The target is a DUF1508 domain-containing protein from Pseudomonadota.

Target sequence: MADAAEWVQRNEYYWTGPSGWTICRVFVDGMWQYELWFSRGEGGTIYGMRASLAAAQELFNQKLR

Starting minibinder sequence: NKIVKIFEKYIKDVEKVKTSREKIAARGMLSSAIGLFKKFVKENGAKFNAEKLIDRLRKYSDQLKPEKAKEVLKEMLEKIKENLN

Predicted starting complex, target first:
């Protein structure tokens, strides 16, 4: 069983997980959305957007499976 | 003025952005800046076309280019100051 991912809140806008993984929240059309990103040096790839932090974390867990 | 201090803080915080993770995190701050700028324009009946500034900030946020986003934030702040006087 892999260890559960540890998400650490860095400031009011983002959380960091395993190496390269980030969740940030953005204000979109009056609502906060949580984007799951992976970055490798100079840029990043968005893997999805969810309505809550927990849902974005679950999206990450799905990518591990 | 409160909005002026908030935009000054945005500019200061974006200057500290260096890593890819920090650039991604800046998207949240920049989205808040867009929202606040739109509200200011709407509430103050601004006599300038804000759409170009908003589009540029959104573009640089999507491109993960906080240095260029900082320049747009400074332009937004100048427009805010001009419309408070």
């Amino acid at each position: 069983m892999a260890d559960a991912a540890e998400w650490v809140q860095r400031n009011e806008y983002y959380w960091t997980g395993p190496s390269g993984w980030t969740i940030c929240r953005v204000f979109v059309d009056g609502m906060w959305q949580y984007e799951l990103w992976f970055s490798r040096g100079e840029g990043g790839t968005i893997y999805g957007m969810r309505a809550s932090l927990a849902a974005a974390q679950e999206l990450f867990n799905q990518k591990l499976r | 003025n409160k909005i002026v201090k908030i935009f000054e803080k945005y500019i200061k915080d974006v200057e500290k952005v260096k890593t890819s993770r920090e650039k991604i995190a800046a998207r949240g701050m920049l989205s808040s800046a867009i929202g606040l700028f739109k509200k200011f324009v709407k509430e103050n009946g601004a006599k300038f076309n804000a759409e170009k500034l908003i589009d540029r900030l959104r573009k640089y946020s999507d491109q993960l280019k906080p240095e260029k986003a900082k320049e747009v934030l400074k332009e937004m702040l100048e427009k805010i100051k001009e419309n408070l006087n």

Every structure and binding outcome described here is computed, not measured.

The first mutant carries S32Y, in helix 2 of the binder, and is predicted to bind better than the start. The serine only grazes target Y13 and W32, whereas the tyrosine rests against target F27 and W32. Reaching this aromatic patch probably buries more nonpolar surface. The mutant becomes the incumbent, the design on which further edits are made.

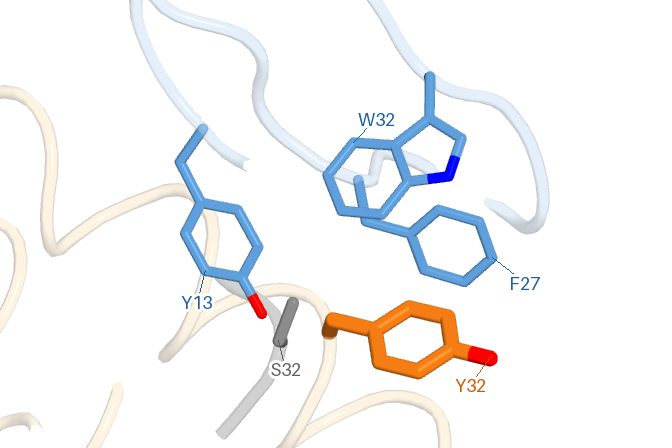
S32Y is shown with target Y13, F27 and W32, with the old side chain gray, the new one orange and the target's residues blue. Throughout, dashed lines are the polar contacts of just the one model drawn; the text follows the consensus of the predictions, so the two can differ.

E22F, also in helix 2, comes out far behind in the prediction and is dropped. The glutamate makes only marginal contact with target Y14, and the mutant cannot be placed reliably on the target. The contacts do not explain so large a loss.

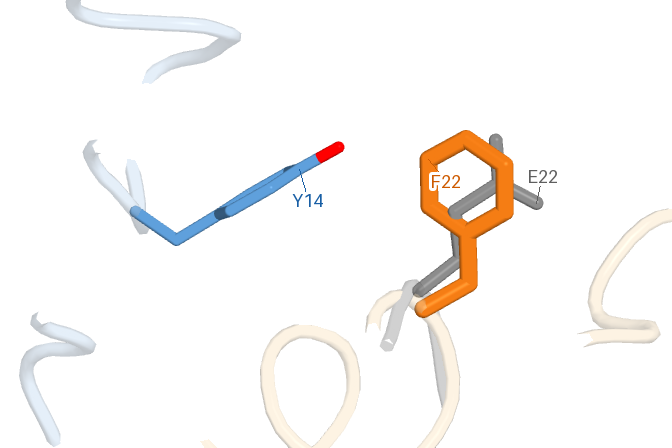
E22F is shown beside target Y14.

In helix 1, Y10K gives a poorer predicted binder. The tyrosine brushes target Y13, and the lysine forms a hydrogen bond to it. An added hydrogen bond need not be a net gain, and the lost ring may have supported the binder's own fold. The incumbent keeps Y10.

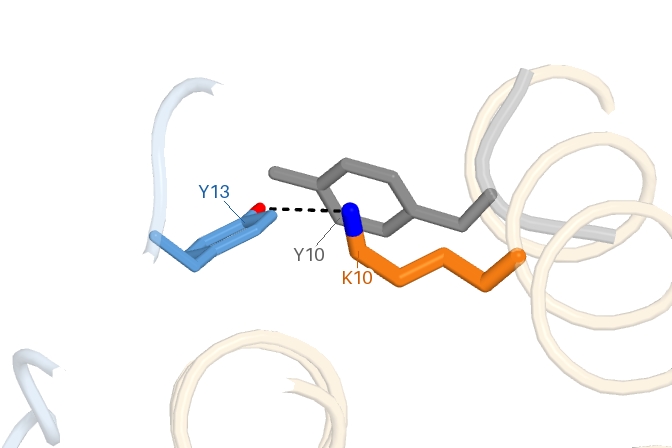
Y10K is shown beside target Y13.

Pairing Y32E with E71K leaves predicted binding about the same, so the incumbent stays. The glutamate at binder position 32 gives up target F27 but still lies against W32. It also hydrogen-bonds to target Y13 while approaching the like charge of target E12, effects that may offset each other. Binder position 71, in helix 4, has no lasting target contact with either side chain.

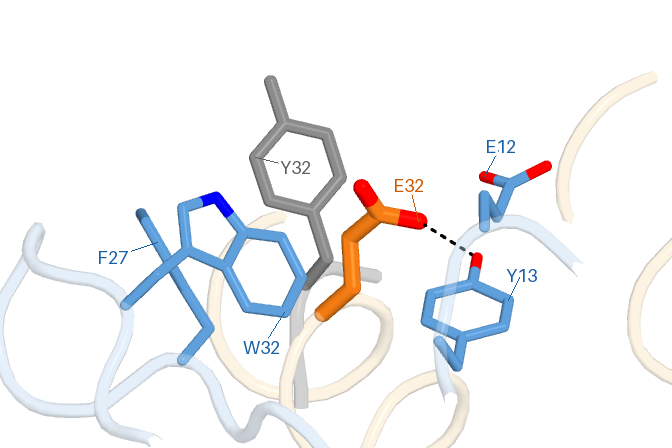
Y32E is shown among target E12, Y13, F27 and W32.

With A25G, in helix 2, the mutant is predicted to bind far more tightly and becomes the incumbent. The alanine's methyl group presses on target Y14, while glycine only skims Y13, Y14 and C24. Nearby contacts rearrange: binder R21 leaves target Y14 and gains hydrogen bonds to the backbone of G17 and W21, and binder S20 trades a bond to target G43 for one to S39. Glycine usually destabilizes a helix, but here removing the methyl probably lets the helix settle better against the target's strands.

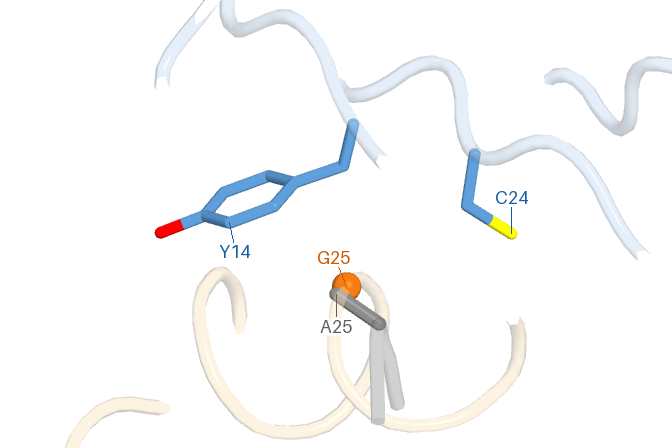
A25G is shown with target Y14 and C24.

G28A, one helical turn along, is far inferior by the score and is discarded. The glycine lies lightly against target Y13, R25, V26 and W32, and the alanine bears on Y13. The likely reading is that the helix passes so close to the target here that even a methyl group disturbs its seating.

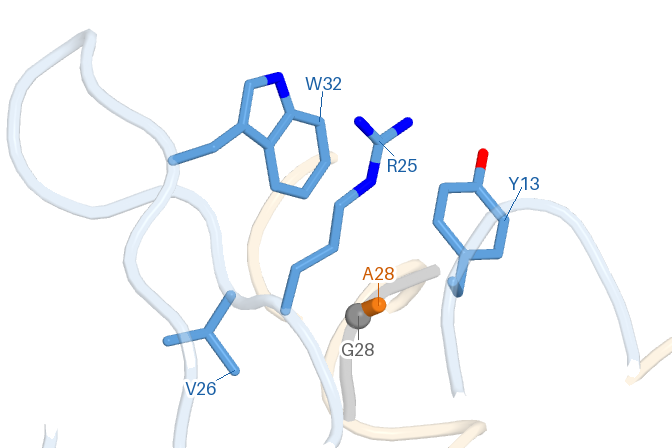
G28A is shown among target Y13, R25, V26 and W32.

The helix 2 edit R21L is predicted to bind more weakly. The arginine lies along target T16 and hydrogen-bonds to T22 and to the backbone of G17 and W21. Leucine merely rests on target G20. Its side chain cannot donate hydrogen bonds, which plausibly accounts for the loss, and the incumbent retains R21.

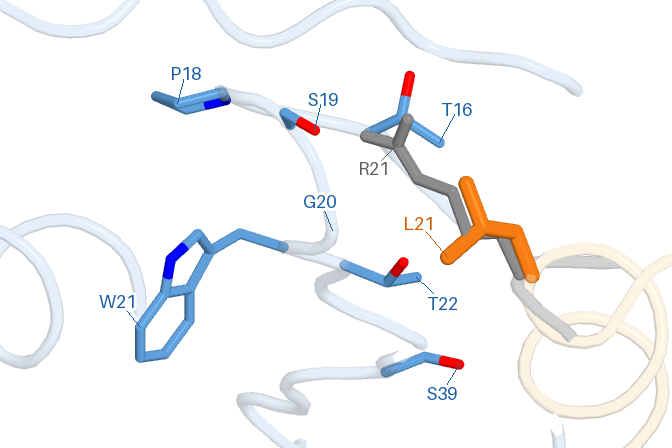
R21L is shown with target residues including T16, G20, W21 and T22.

Together, S20T and I24L in helix 2 come out behind in the prediction, and neither is kept. Threonine preserves the serine's hydrogen bond to the backbone of target G41 but loses the one to S39. Leucine holds on to target T22 and W37 but loses C24, and binder L64 slips off target W37. Both edits conserve chemistry while changing shape, so a poorer fit is plausible, though their effects cannot be separated.

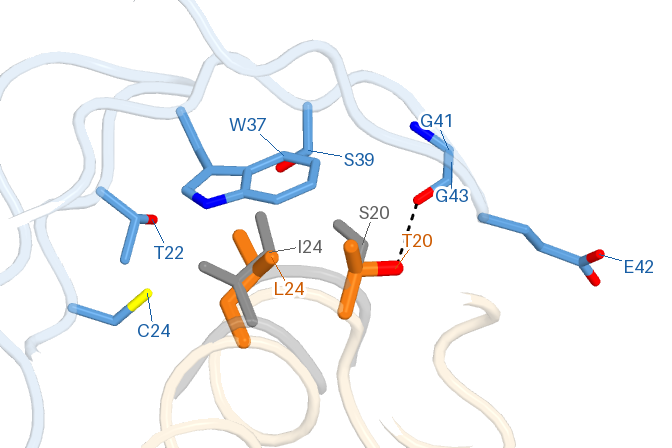
I24L and S20T are shown with target residues including T22, C24, W37, S39 and G41.

The mutant combining E22D with the loop edit L64A is a much poorer predicted binder and is set aside. Aspartate gains a hydrogen bond to target Y14, which the glutamate hardly reaches. Alanine loses the leucine's contacts with target W37 and G43. Uncovering the tryptophan is an appealing explanation, but E22F shows that binder position 22 can be sensitive too, so either edit may be responsible.

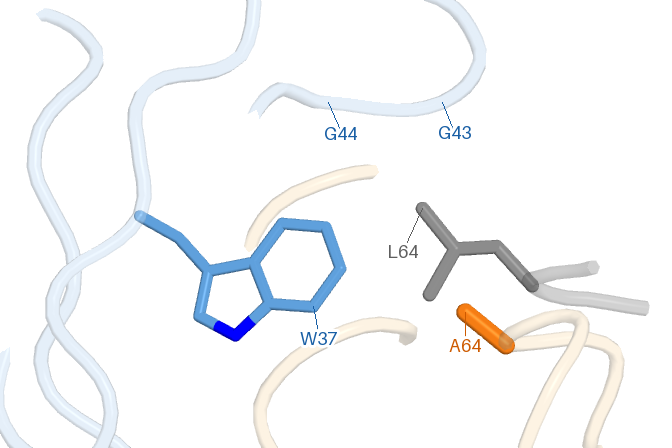
L64A is shown with target W37, G43 and G44.

S20I with Y32V comes out ahead in the prediction, and both edits pass into the incumbent. Isoleucine exchanges the serine's hydrogen bonds to target S39 and G41 for close packing against S39, E42 and G43. Valine keeps the tyrosine's contact with target W32 and meets Y13 in place of F27. Binder L64, meanwhile, loses touch with target G43. Nonpolar packing may more than repay the lost bonds, but neither edit can take the credit alone.

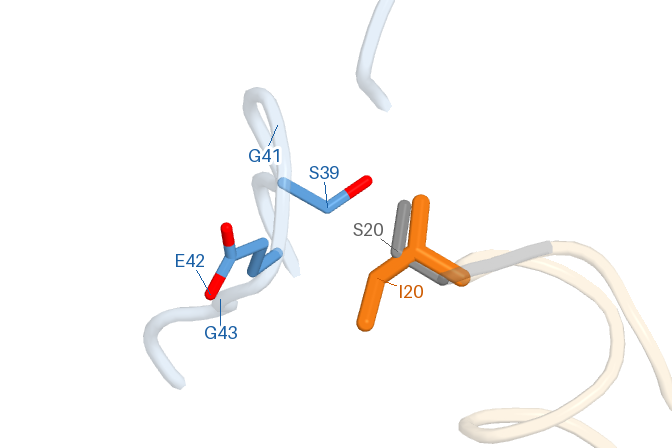
S20I is shown with target S39, G41, E42 and G43.

V32M is about level with the incumbent by the score, so valine stays. Methionine touches target Y13 and W32, as valine does, and extends to F27 as well. That extra reach brings no evident benefit. Tyrosine, glutamate, valine and methionine all sit against target W32, which suggests that this contact matters more than the one with F27.

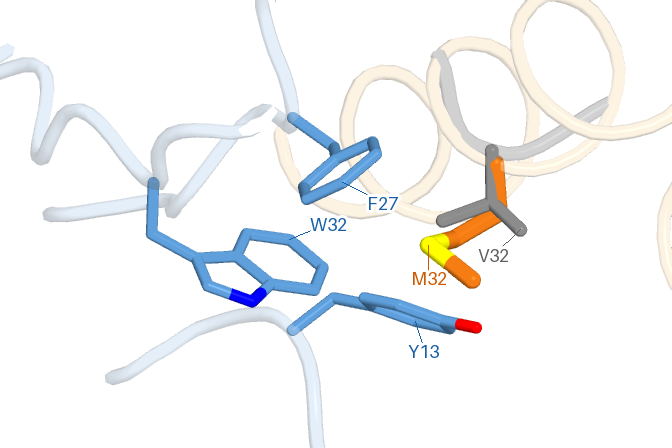
V32M is shown with target Y13, F27 and W32.

K5E in helix 1 and R56K in helix 3 together make no appreciable difference to predicted binding and are not adopted. Neither binder position holds a steady contact with the target before or after, consistent with tolerance even for a charge reversal.

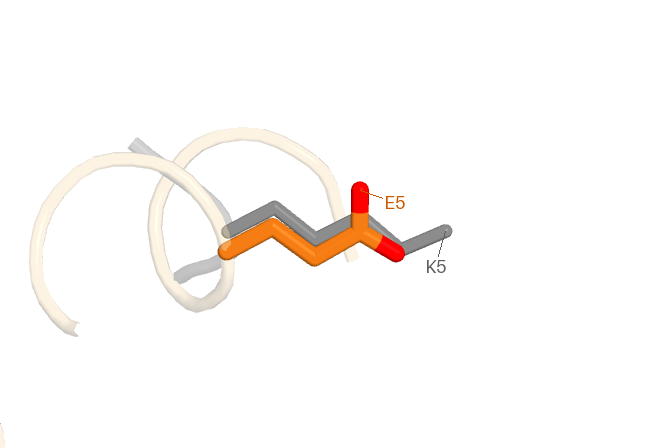
K5E is shown with no target residue near enough to draw.

The mutant with R21T and G28L is predicted to bind far worse and is rejected. In the incumbent, R21 bonds to the backbone of target G17, P18 and W21, while G28 skims target Y13, R25 and V26. The mutant has no dependable bound arrangement to inspect. Threonine is probably too short to replace the arginine, and leucine too large for a site that disfavors alanine.

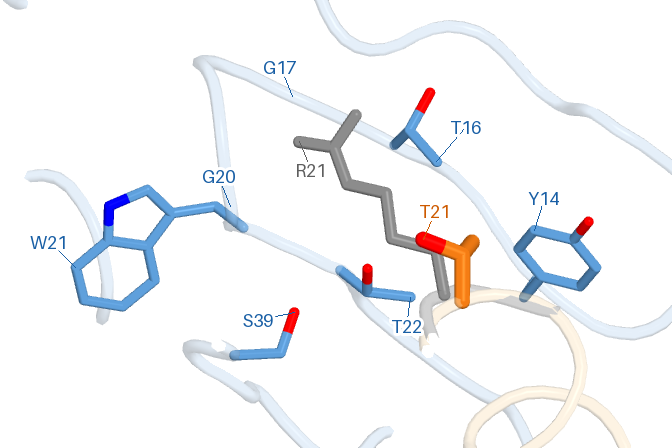
R21T is shown with target residues including T16, G17, W21 and T22.

R21Q with the helix 2 edit S31T is inferior by the score, leaving the incumbent in place. Glutamine keeps the hydrogen bond to the backbone of target W21 and adds one to T22, but loses the arginine's contacts with T16, G17 and P18. Threonine reproduces the serine's packing against target V26 and F27 and its bond to the F27 backbone. Binder R27 also loses target C24. The contacts point toward R21Q as the costlier edit, although the pair does not isolate it.

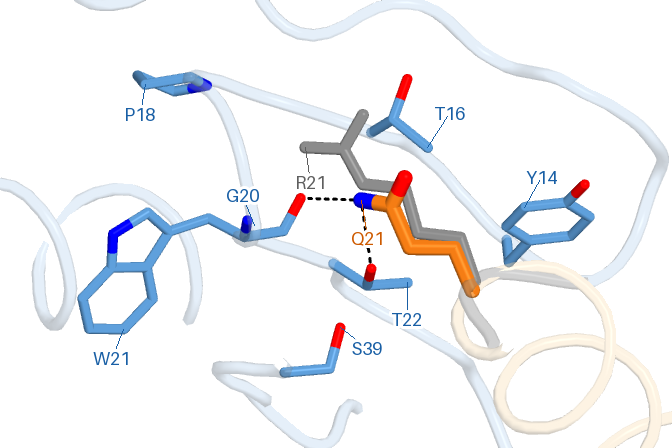
R21Q is shown with target residues including T16, P18, W21 and T22.

Combining R21Y and R27W in helix 2 puts the mutant far behind in the prediction, and both arginines stay. Binder R27 normally lies across target C24 and W37 and forms a salt bridge with E35. No trustworthy complex emerges for the mutant. Tryptophan cannot supply that positive charge, and tyrosine is unlikely to reproduce the bonds from binder R21 to the target backbone, so both edits may contribute.

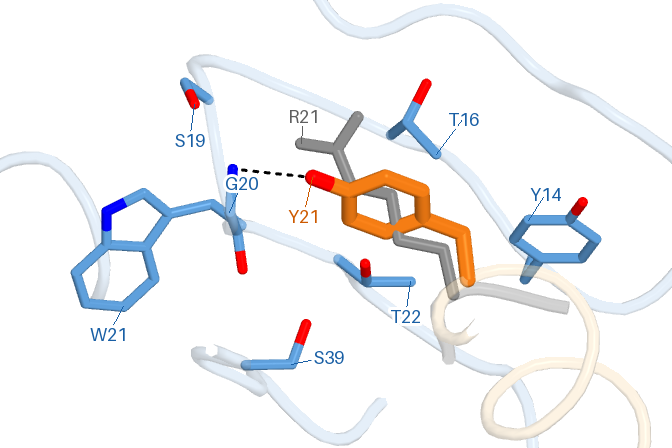
R21Y is shown with target residues including Y14, T16, W21 and T22.

I20Q plus S31P yields a much poorer predicted binder, which is discarded. Its position on the target is too uncertain for new contacts to be read. Glutamine puts a polar group where isoleucine meets target S39, E42 and G43. Proline removes the serine hydroxyl beside the backbone of target F27 and tends to distort helices, so it could disturb much of the binding face.

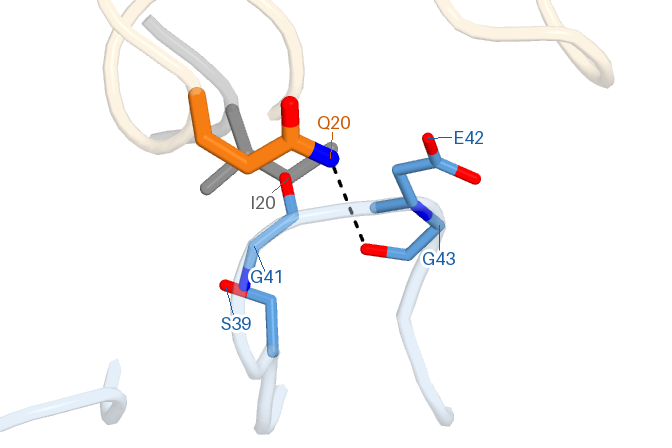
I20Q is shown with target S39, G41, E42 and G43.

The G28S mutant is predicted to bind more weakly, and glycine is retained. Where glycine only grazes the surface, serine presses on target Y13 and R25 and hydrogen-bonds to the R25 backbone, while binder R27 loses target C24. As with alanine, the added contact probably reflects crowding. The hydrogen bond may soften the penalty, though the two edits are made on different incumbents.

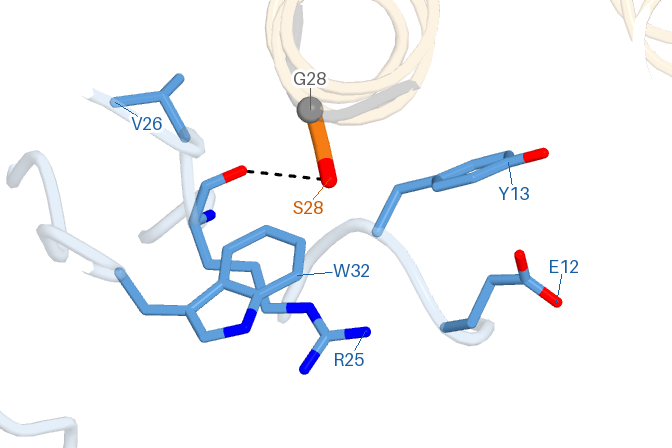
G28S is shown among target E12, Y13, R25, V26 and W32.

With E22R and S31F, the mutant is predicted to bind worse and is not carried forward. Arginine, like the glutamate before it, scarcely meets target Y14. Phenylalanine leans on target V26 and V28 but loses the serine's packing and backbone hydrogen bond at F27. That loss is a plausible cause, although the charge reversal at binder position 22 may also matter.

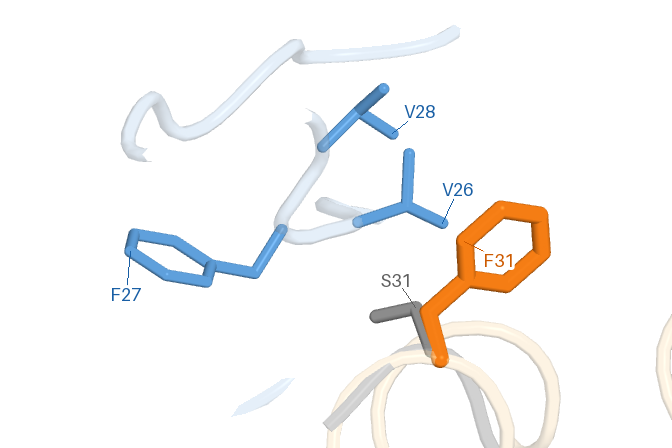
S31F is shown with target V26, F27 and V28.

S31V with L64Y is far inferior by the score, and the incumbent stands. The prediction finds no convincing placement for this mutant. Valine lacks the hydroxyl with which serine or threonine can bond to the backbone of target F27, and tyrosine may fit less well than leucine against target W37. The share of each edit is unknown.

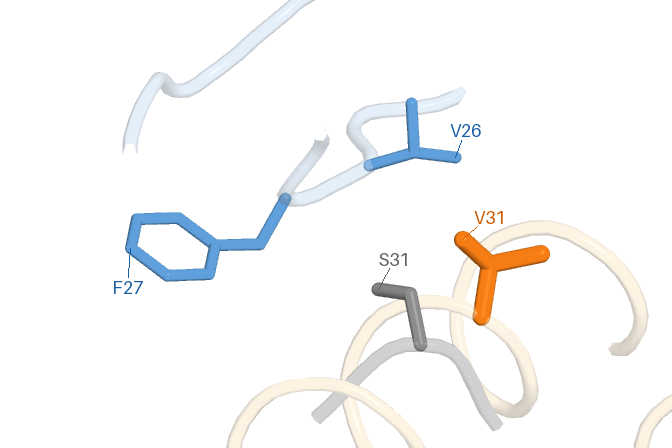
S31V is shown with target V26 and F27.

The best design overall carries S20I, A25G and S32V relative to the start, with position 32 passing through tyrosine on the way. It is predicted to bind far better than the starting design, and its interface is modelled with confidence.

Final sequence: NKIVKIFEKYIKDVEKVKTIREKIGARGMLSVAIGLFKKFVKENGAKFNAEKLIDRLRKYSDQLKPEKAKEVLKEMLEKIKENLN

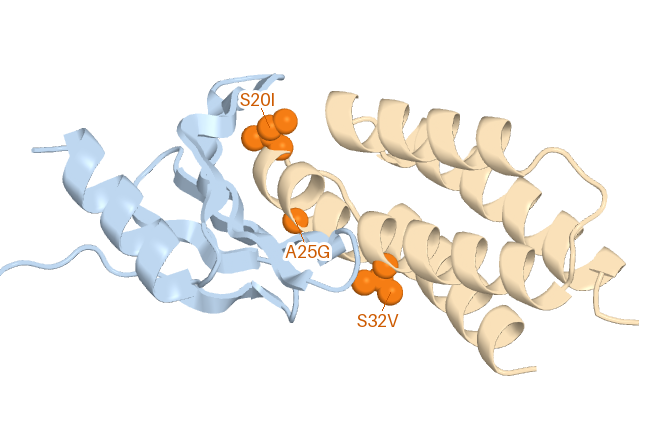
The whole final complex is shown with the target pale blue, the binder pale orange and the side chains that differ from the start as orange spheres.

The predictions favor a binder that lays helix 2 closely across the target's strands, with glycine at binder positions 25 and 28. A single methyl group at either carries a large predicted cost, and serine at 28 is also disfavored. Around these glycines, the favored polar side chains are binder R21, which bonds to the backbone of target G17, P18 and W21; binder R27, which pairs with target E35; and binder S31, which bonds to the backbone of target F27. The case for R27 and S31 is less direct, since they are changed only alongside other residues.

Nonpolar side chains complete the favored interface: binder I20 against target S39, E42 and G43, binder I24 and L64 against target W37, and binder M29 against target Y13. Binder position 32 appears to need a side chain that reaches target W32, with valine and methionine serving about equally. The predictions also favor keeping binder Y10 and E22, despite their slight contacts. They weigh against crowding the glycine sites, replacing the interface arginines, or putting a nonpolar residue or proline at binder position 31.